# Substitutions at the interface of a nanobody and a PRD domain-containing protein

The target is a PRD domain-containing protein from Bacillales, possibly a single domain of it.

Target sequence: MDKIELDERLALLQETEVITDKAVTVTVRTFERLARLLAKEDIVQGEMLFTHLSSAITRLERGEEIVGPSPEVLQQVKAAGYSDRTECEIAFIEQQYGNPLPDEEKNYLHLHYATVFQLNEGK

Starting nanobody, numbered sequentially along its chain: QVQLVESGGGLVQAGGSLRLSCVVSGSASNVIALGWYRQAPGKQRELVAAIISGYMKVYVDSVKGRFTISKDNAKKTVYLQMNSLKPEDTADYFCNLEYYDGEHIEVWGQGTQVTVSS

Predicted structure:
């Protein structure tokens, strides 16, 4: 996923009110940060991460909750060694959003960020 | 509607091998995890291996180096290659899919029995 693809997807979701204006802003800034950190214009399989993030911010703004991922899956993902880096990205997201994220939302971000770091690192 | 159908279970001697298959029917977007759990009699269901977000493979410690998870996207099938089987691997093996479609959705197969004899 590159910046053009992201902007097109977010604009459609925003126009149809599937996501909020703030969800668009936070997601774009998060994409730009991650693209700089990876030194890549195209984040391989970034669509799942950024689609989920935009939905997560929208849920928070609408007072909606979700069921977190399976604890056993999460435990194995965190054991893969990406947790500290992912917490840095979550801290950035929380700063851009202006409020803490619930644990259930953070846990999904751990899954998605671990996959993105593994797939895009060393290329 | 997504459905999961497992196959490939059976009776095998310790040290032997089996390959489990799970066919995914229907469509799921935003796949979080696709993989295998097992449940021995009188035990809780436990994770064995999974593919996270379509790419990252994870295994519980008890199967690392013996089991390999893989997928064939064209056949919509996930596999569990089980080598160097032990009596402790005797269980029902279940395919599991987690995905997000406005809400968290979890789908289970019916299971396939693996029995490892000494």
């Amino acid at each position: 996923m590159d910046k053009i693809e992201l902007d097109e997807r977010l604009a459609l979701l925003q126009e149809t009110e599937v996501i909020t204006d703030k969800a668009v802003t936070v997601t774009v800034r998060t994409f730009e940060r991650l693209a700089r950190l990876l030194a890549k214009e195209d984040i391989v399989q970034g669509e799942m991460l950024f689609t989920h993030l935009s939905s997560a911010i929208t849920r928070l703004e609408r007072g909606e909750e979700i069921v977190g991922p399976s604890p056993e899956v999460l435990q194995q993902v965190k054991a893969a060694g990406y947790s500290d880096r992912t917490e840095c990205e979550i801290a950035f997201i929380e700063q851009q959003y202006g409020n803490p994220l619930p644990d259930e939302e953070k846990n999904y971000l751990h899954l998605h960020y671990a996959t993105v770091f593994q797939l895009n690192e060393g290329k | 509607q997504v459905q999961l159908v497992e196959s490939g279970g059976g009776l095998v001697q310790a040290g032997g091998s089996l390959r489990l298959s799970c066919v995914v029917s229907g469509s799921a977007s935003n796949v979080i995890a696709l993989g295998w759990y097992r449940q021995a009699p009188g035990k809780q269901r436990e994770l064995v291996a999974a593919i996270i977000s379509g790419y990252m493979k994870v295994y519980v410690d008890s199967v690392k180096g013996r089991f390999t998870i893989s997928k064939d996207n064209a056949k919509k099938t996930v596999y569990l290659q089980m080598n160097s089987l032990k009596p402790e691997d005797t269980a029902d093996y279940f395919c599991n899919l987690e995905y997000y479609d406005g809400e968290h959705i979890e789908v289970w197969g019916q299971g396939t029995q693996v029995t490892v004899s000494s």

All structures and binding changes described here are computational predictions, not experimental observations.

## CDR3 and CDR1 beside target V67, S70 and Y108

The first trial makes H104F in the binder's CDR3. This variant is predicted to bind far worse than the starting design, which serves as the baseline. H104 rests against target V67, whereas F104 contacts target H52, R59, I66 and Y108. Elsewhere, binder A33 leaves target V73, and binder E98 loses its hydrogen bonds to target S70 as binder Y37 gains one. The new ring may win its contacts by shifting the rest of the interface.

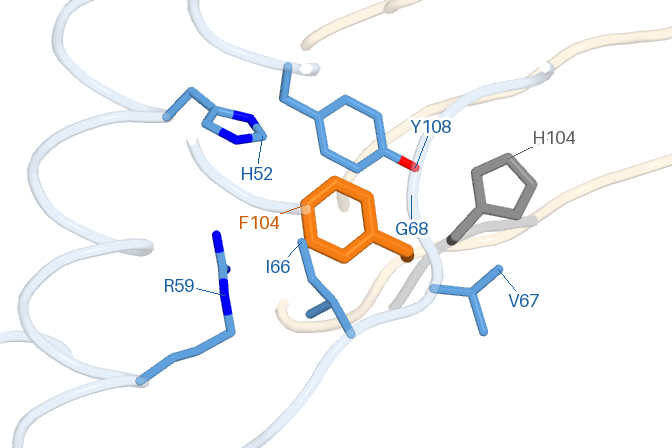
H104F is shown with the old side chain in gray, the new one in orange, and target residues including H52, R59, I66, V67 and Y108 in blue. Throughout, dashed lines are the polar contacts of just the one model drawn; the discussion ignores those that don't recur across predictions.

The next trial pairs H104F with V31L in CDR1. Following these substitutions, the modelled complex is far less stable. Binder V31 only grazes target M48 in the baseline, and the variant cannot be placed reliably on the target, so its contacts are unknown. Leucine does not rescue H104F.

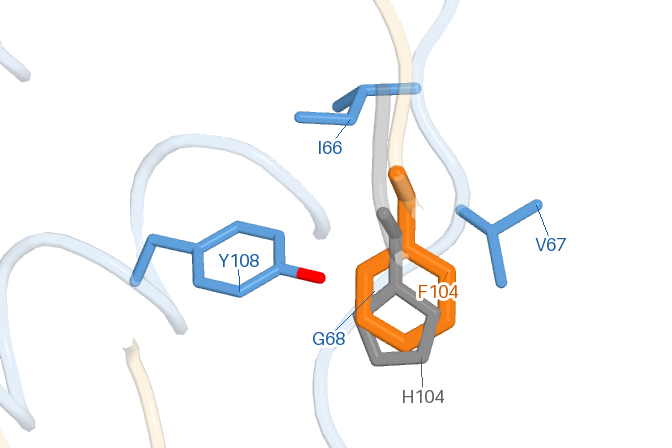
H104F is shown with target I66, V67, G68 and Y108.

After E98L and Y100W, both in CDR3, the binder is expected to bind about as before. L98 gives up the hydrogen bonds to target S70 and lies against target Y108. W100 touches target S55, replacing the tyrosine's hydrogen bond to target R59 and its packing on R59 and I66. New hydrogen bonds from the binder's framework, Y37 to target S70 and the L47 backbone to target E72, may compensate. The baseline stays.

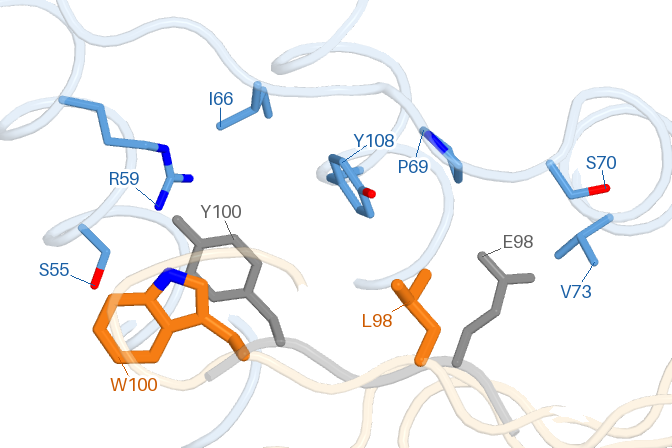
E98L and Y100W are shown with target S55, R59, I66, S70 and Y108.

For predicted binding, the CDR1 pair I32M and A33M is strongly detrimental. The methionines keep the old partners, target Y108 and V73 respectively, but binder E98 loses its hold on target S70. The longer side chains may push the neighboring loop out of position, though the trial cannot separate their effects.

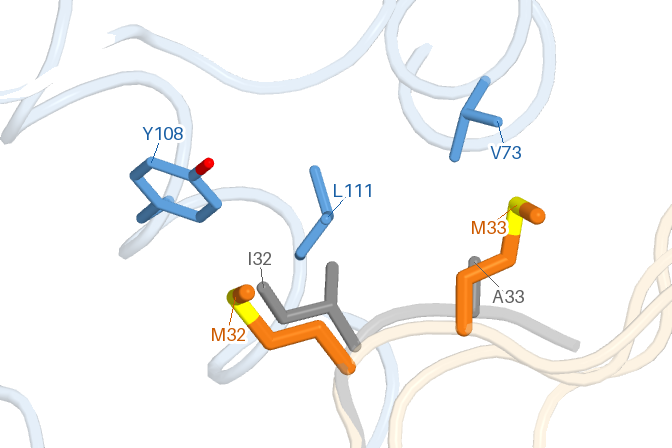
I32M and A33M are shown with target V73, Y108 and L111.

## The CDR loops along the target's helices

Predicted affinity for the variant with I52F in CDR2 and H104Y in CDR3 goes down sharply. In the baseline, binder I52 fits among target V73, V77 and L111, a nonpolar patch suited to a branched aliphatic side chain. The variant has no dependable structure to inspect. Crowding by F52 is plausible, but Y104 resembles the phenylalanine that is damaging on its own, so either substitution could be responsible.

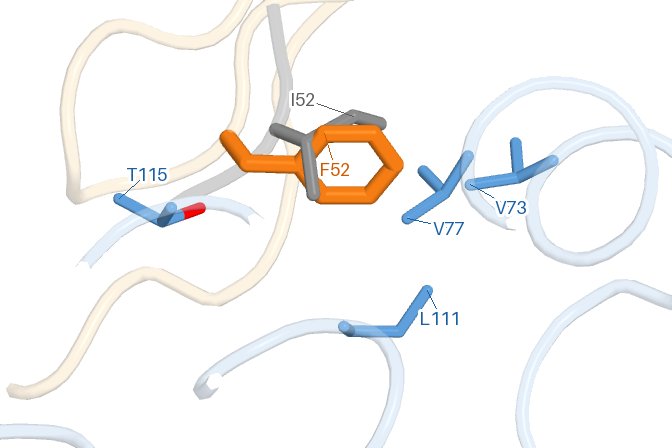
I52F is shown with target V73, V77, L111 and T115.

Carrying S53A and H104E, the binder is predicted to attach much less firmly. Binder S53 touches target M48 and T115 and hydrogen-bonds to H112. Alanine keeps only T115 of these, adding a backbone hydrogen bond to target Q45. E104 leaves target V67 and scarcely reaches Y108. Binder A33 also loses target V73, and binder E98 loses part of its grip on S70. With losses this scattered, neither substitution can be singled out.

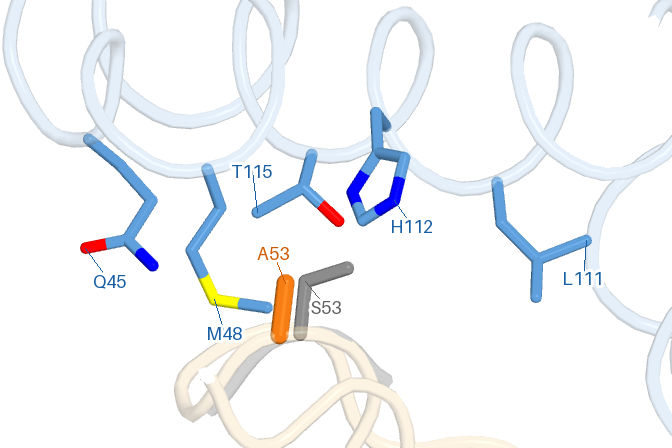
S53A is shown with target Q45, M48, H112 and T115.

With Y100R and H104N, the modelled interface binds much the same. R100 packs against target I66 and Y108, but trades the hydrogen bond to target R59 for a close approach of like charges. N104 keeps target V67 and forms hydrogen bonds to target Y108 and the G68 backbone. Those bonds may offset the repulsion, so the pair could conceal opposing effects. The starting design remains the baseline.

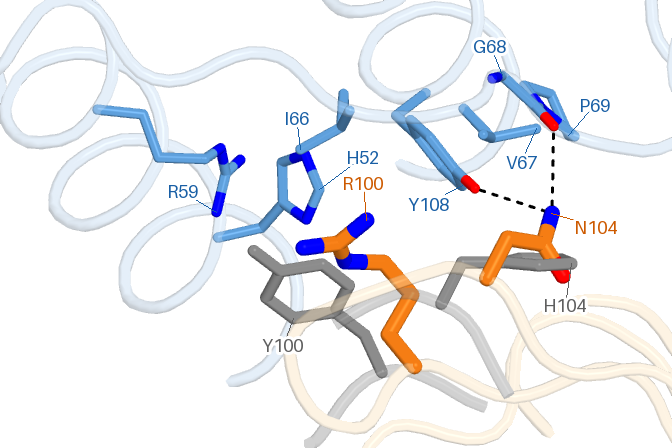
Y100R and H104N are shown with target R59, I66, V67, G68 and Y108.

Following A33V in CDR1 and Y99L in CDR3, the complex is predicted to be more stable. V33 meets target V73 as alanine does, offering more nonpolar surface without methionine's length. Position 99 has no lasting target contact with either side chain, so any effect there is probably indirect. Binder I32 and S53 gain packing on target H112, and binder Y37 gains a hydrogen bond to target S70 while E98 loses one. The credit belongs to the pair, and both enter the baseline.

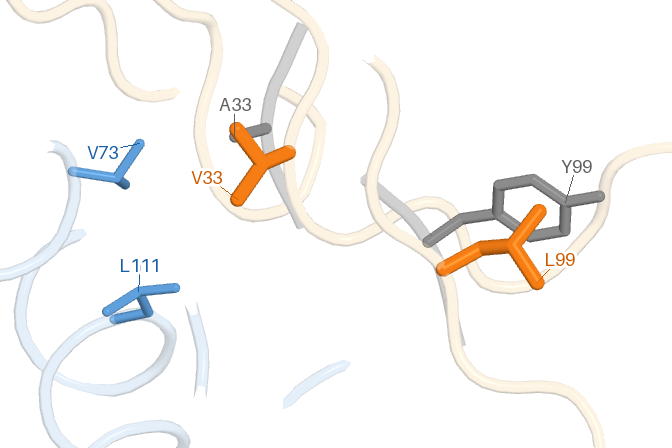
A33V and Y99L are shown with target V73 and L111.

## CDR2 around target M48 and T115

After S53V alone, the binder is expected to bind tighter. Valine cannot make serine's side-chain hydrogen bond to target H112, but it keeps the packing on H112 and T115 and the backbone bond to target Q45, and it adds target M48. Nearby, binder Y55 gains packing on target T115 and Q118. This site appears to value nonpolar filling above the hydroxyl's hydrogen bond. S53V joins the baseline.

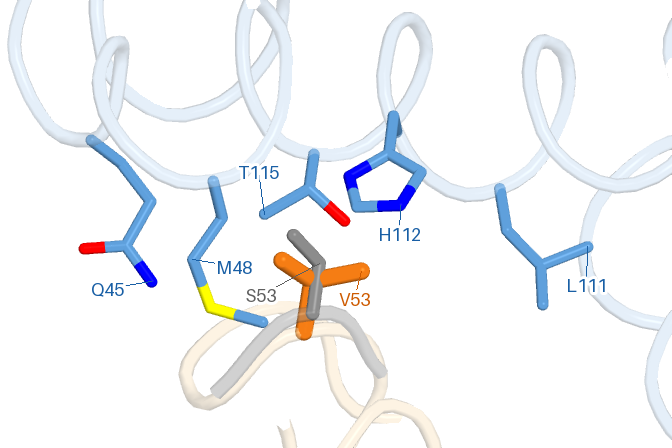
S53V is shown with target Q45, M48, H112 and T115.

For computed binding, V53S combined with E98P is strongly detrimental. Serine recovers its bond to target H112 and gives up M48, undoing the previous gain. P98 makes no stable target contact, so the glutamate's bonds to target S70 disappear, and binder Y100 stops packing on target R59. The drop is larger than the reversion alone would suggest, which implies an added cost from proline, perhaps through its constraint on the CDR3 backbone.

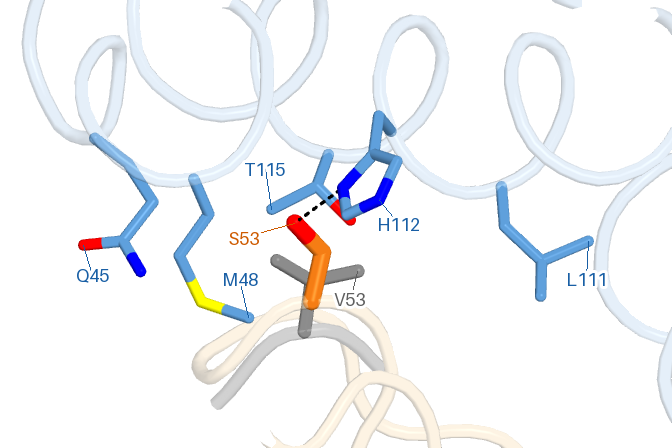
V53S is shown with target Q45, M48, H112 and T115.

Predicted affinity for the CDR2 variant with I52L and Y55N falls steeply. L52 still touches target V77 and L111 but loses a backbone hydrogen bond to T115. Y55 lies across target T115, Q118 and L119, whereas the short, polar asparagine only brushes Q118. Between them, binder V53 loses its bond to target Q45 and its packing on H112. The whole loop seems to sit less well, through either substitution or both.

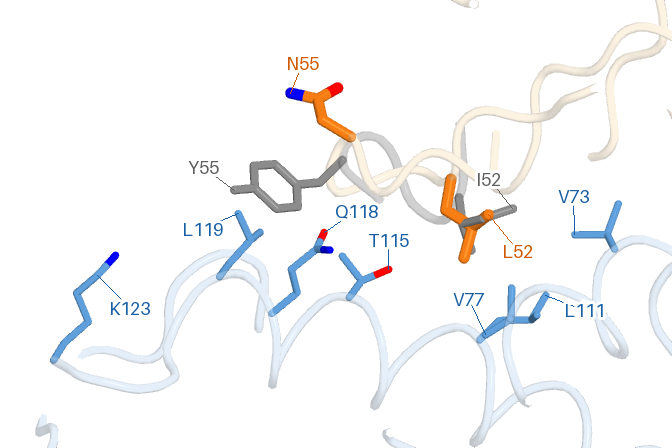
I52L and Y55N are shown with target V77, L111, T115, Q118 and L119.

Carrying G54N and M56V, also in CDR2, the binder is expected to attach less firmly. Position 54 stays marginal, skimming target Q45 as glycine and M48 as asparagine. M56 spans target V77, A114, T115 and Q118, while valine reaches only T115 and Q118. The shorter reach is a likely cause, although losing glycine's backbone freedom could also matter. The baseline is unchanged.

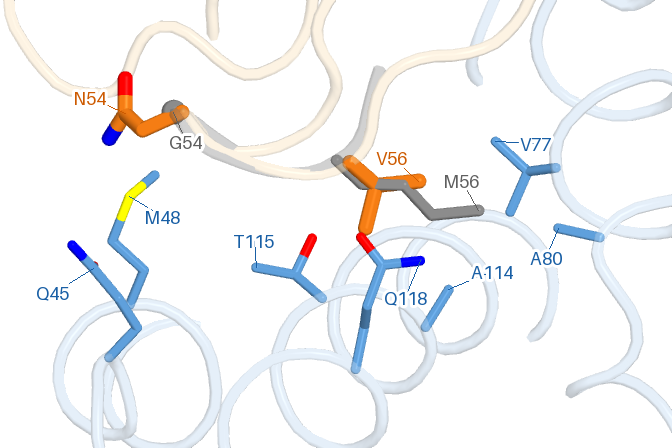
M56V and G54N are shown with target Q45, M48, V77, A114, T115 and Q118.

## The edges near target L119, Q76 and V67

For the variant with Y55R and H104V, the interface is predicted to bind about equally well. R55 retains target L119 and exchanges T115 and Q118 for Q45, its long side chain perhaps standing in for the ring. V104 moves from target V67 to I66 and Y108, and binder E98 swaps a hydrogen bond to target S70 for one to Y108. Gains and losses appear to balance, and neither substitution is kept.

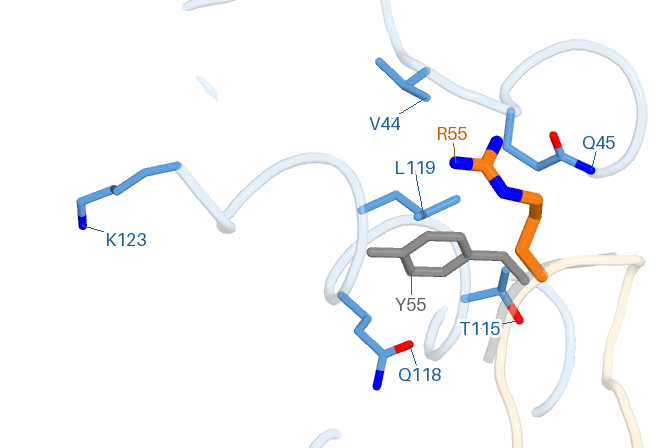
Y55R is shown with target Q45, T115, Q118 and L119.

Following Y59F in the binder's CDR2, the modelled complex is about equally stable. Either ring makes only glancing contact with target Q76, so the hydroxyl seems to contribute little. Binder L47 gains packing on Q76 without evident benefit, and the baseline keeps its tyrosine.

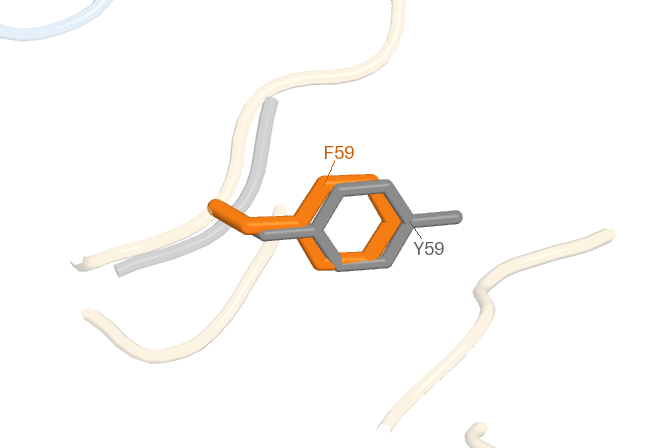
Y59F is shown with no target residue close enough to be drawn.

After Y55G, the binder is expected to bind more loosely. Glycine loses the packing on target Q118 and L119 and hardly touches T115. Binder V53 and M56 also stop packing on T115, and the V53 backbone hydrogen bond moves from target Q45 to T115. A side chain at 55 may therefore both supply contact and help hold the loop in shape. The substitution is dropped.

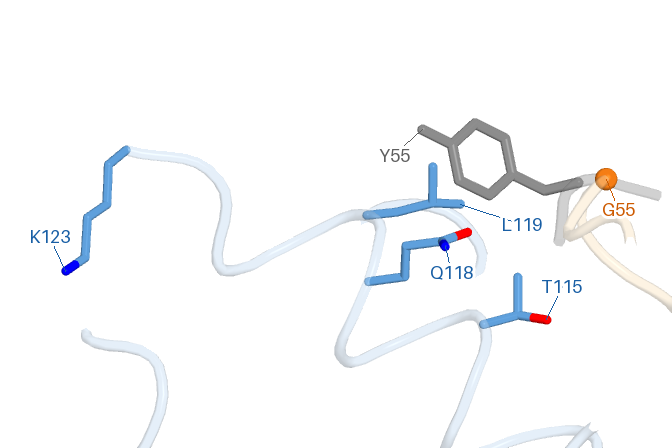
Y55G is shown with target T115, Q118, L119 and K123.

For predicted binding, Y55A together with I105P in CDR3 is beneficial. Alanine gives up target T115 and Q118 but, unlike glycine, keeps L119. I105 has no consistent target contact, whereas P105 takes over target V67 from binder H104. Binder V53 adds target L111, Y37 bonds to target S70, and Y100 gains target H52 while losing its hydrogen bond to R59. Proline may hold CDR3 in a useful shape while a methyl group suffices at 55, but neither is tested alone. Both enter the baseline.

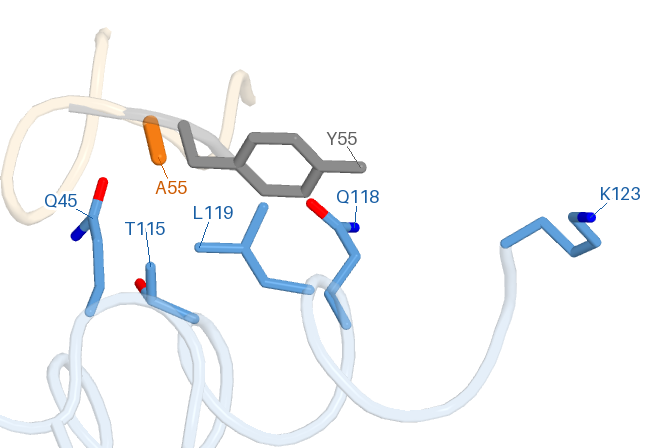
Y55A is shown with target Q45, T115, Q118 and L119.

## The interface as a whole

The best design overall carries A33V, S53V, Y55A, Y99L and I105P. It is predicted to bind far better than the starting nanobody, and its interface is modelled with confidence.

Final sequence: QVQLVESGGGLVQAGGSLRLSCVVSGSASNVIVLGWYRQAPGKQRELVAAIIVGAMKVYVDSVKGRFTISKDNAKKTVYLQMNSLKPEDTADYFCNLELYDGEHPEVWGQGTQVTVSS

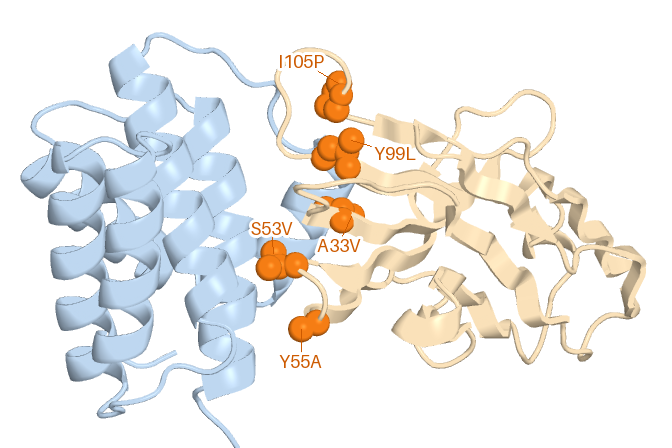
The final complex is shown with the target in pale blue, the binder in pale orange, and the side chains that differ from the start as orange spheres.

The predictions favor nonpolar side chains of well-matched size against the target's helices. Binder V33 meets target V73, I52 covers target V77 and L111, and the long M56 reaches target A114 and T115. The clearest single preference is valine over serine at binder position 53, among target M48, L111, H112 and T115. Position 55 accepts tyrosine and, in the combinations tried, arginine or alanine, all of which touch target L119. Binder I32, L47 and V58 add packing on target Y108, V73 and Q76 respectively.

Along the target loop containing V67 and S70, the predictions favor a mixture of packing and hydrogen bonds. Binder Y37 and E98 bond to S70, while P105 and the D101 backbone engage V67. The aromatic binder Y100 lies among target H52, R59, I66 and Y108 and bonds to target E105. Positions 98 and 100 show some tolerance when other contacts appear in exchange.

The predictions disfavor phenylalanine at binder position 104 and glycine at 55, each tested alone. With less certainty, because the evidence comes from pairs, they also argue against methionines at 32 and 33, proline at 98, tyrosine or glutamate at 104, asparagine at 54 or 55, replacing I52 and shortening M56.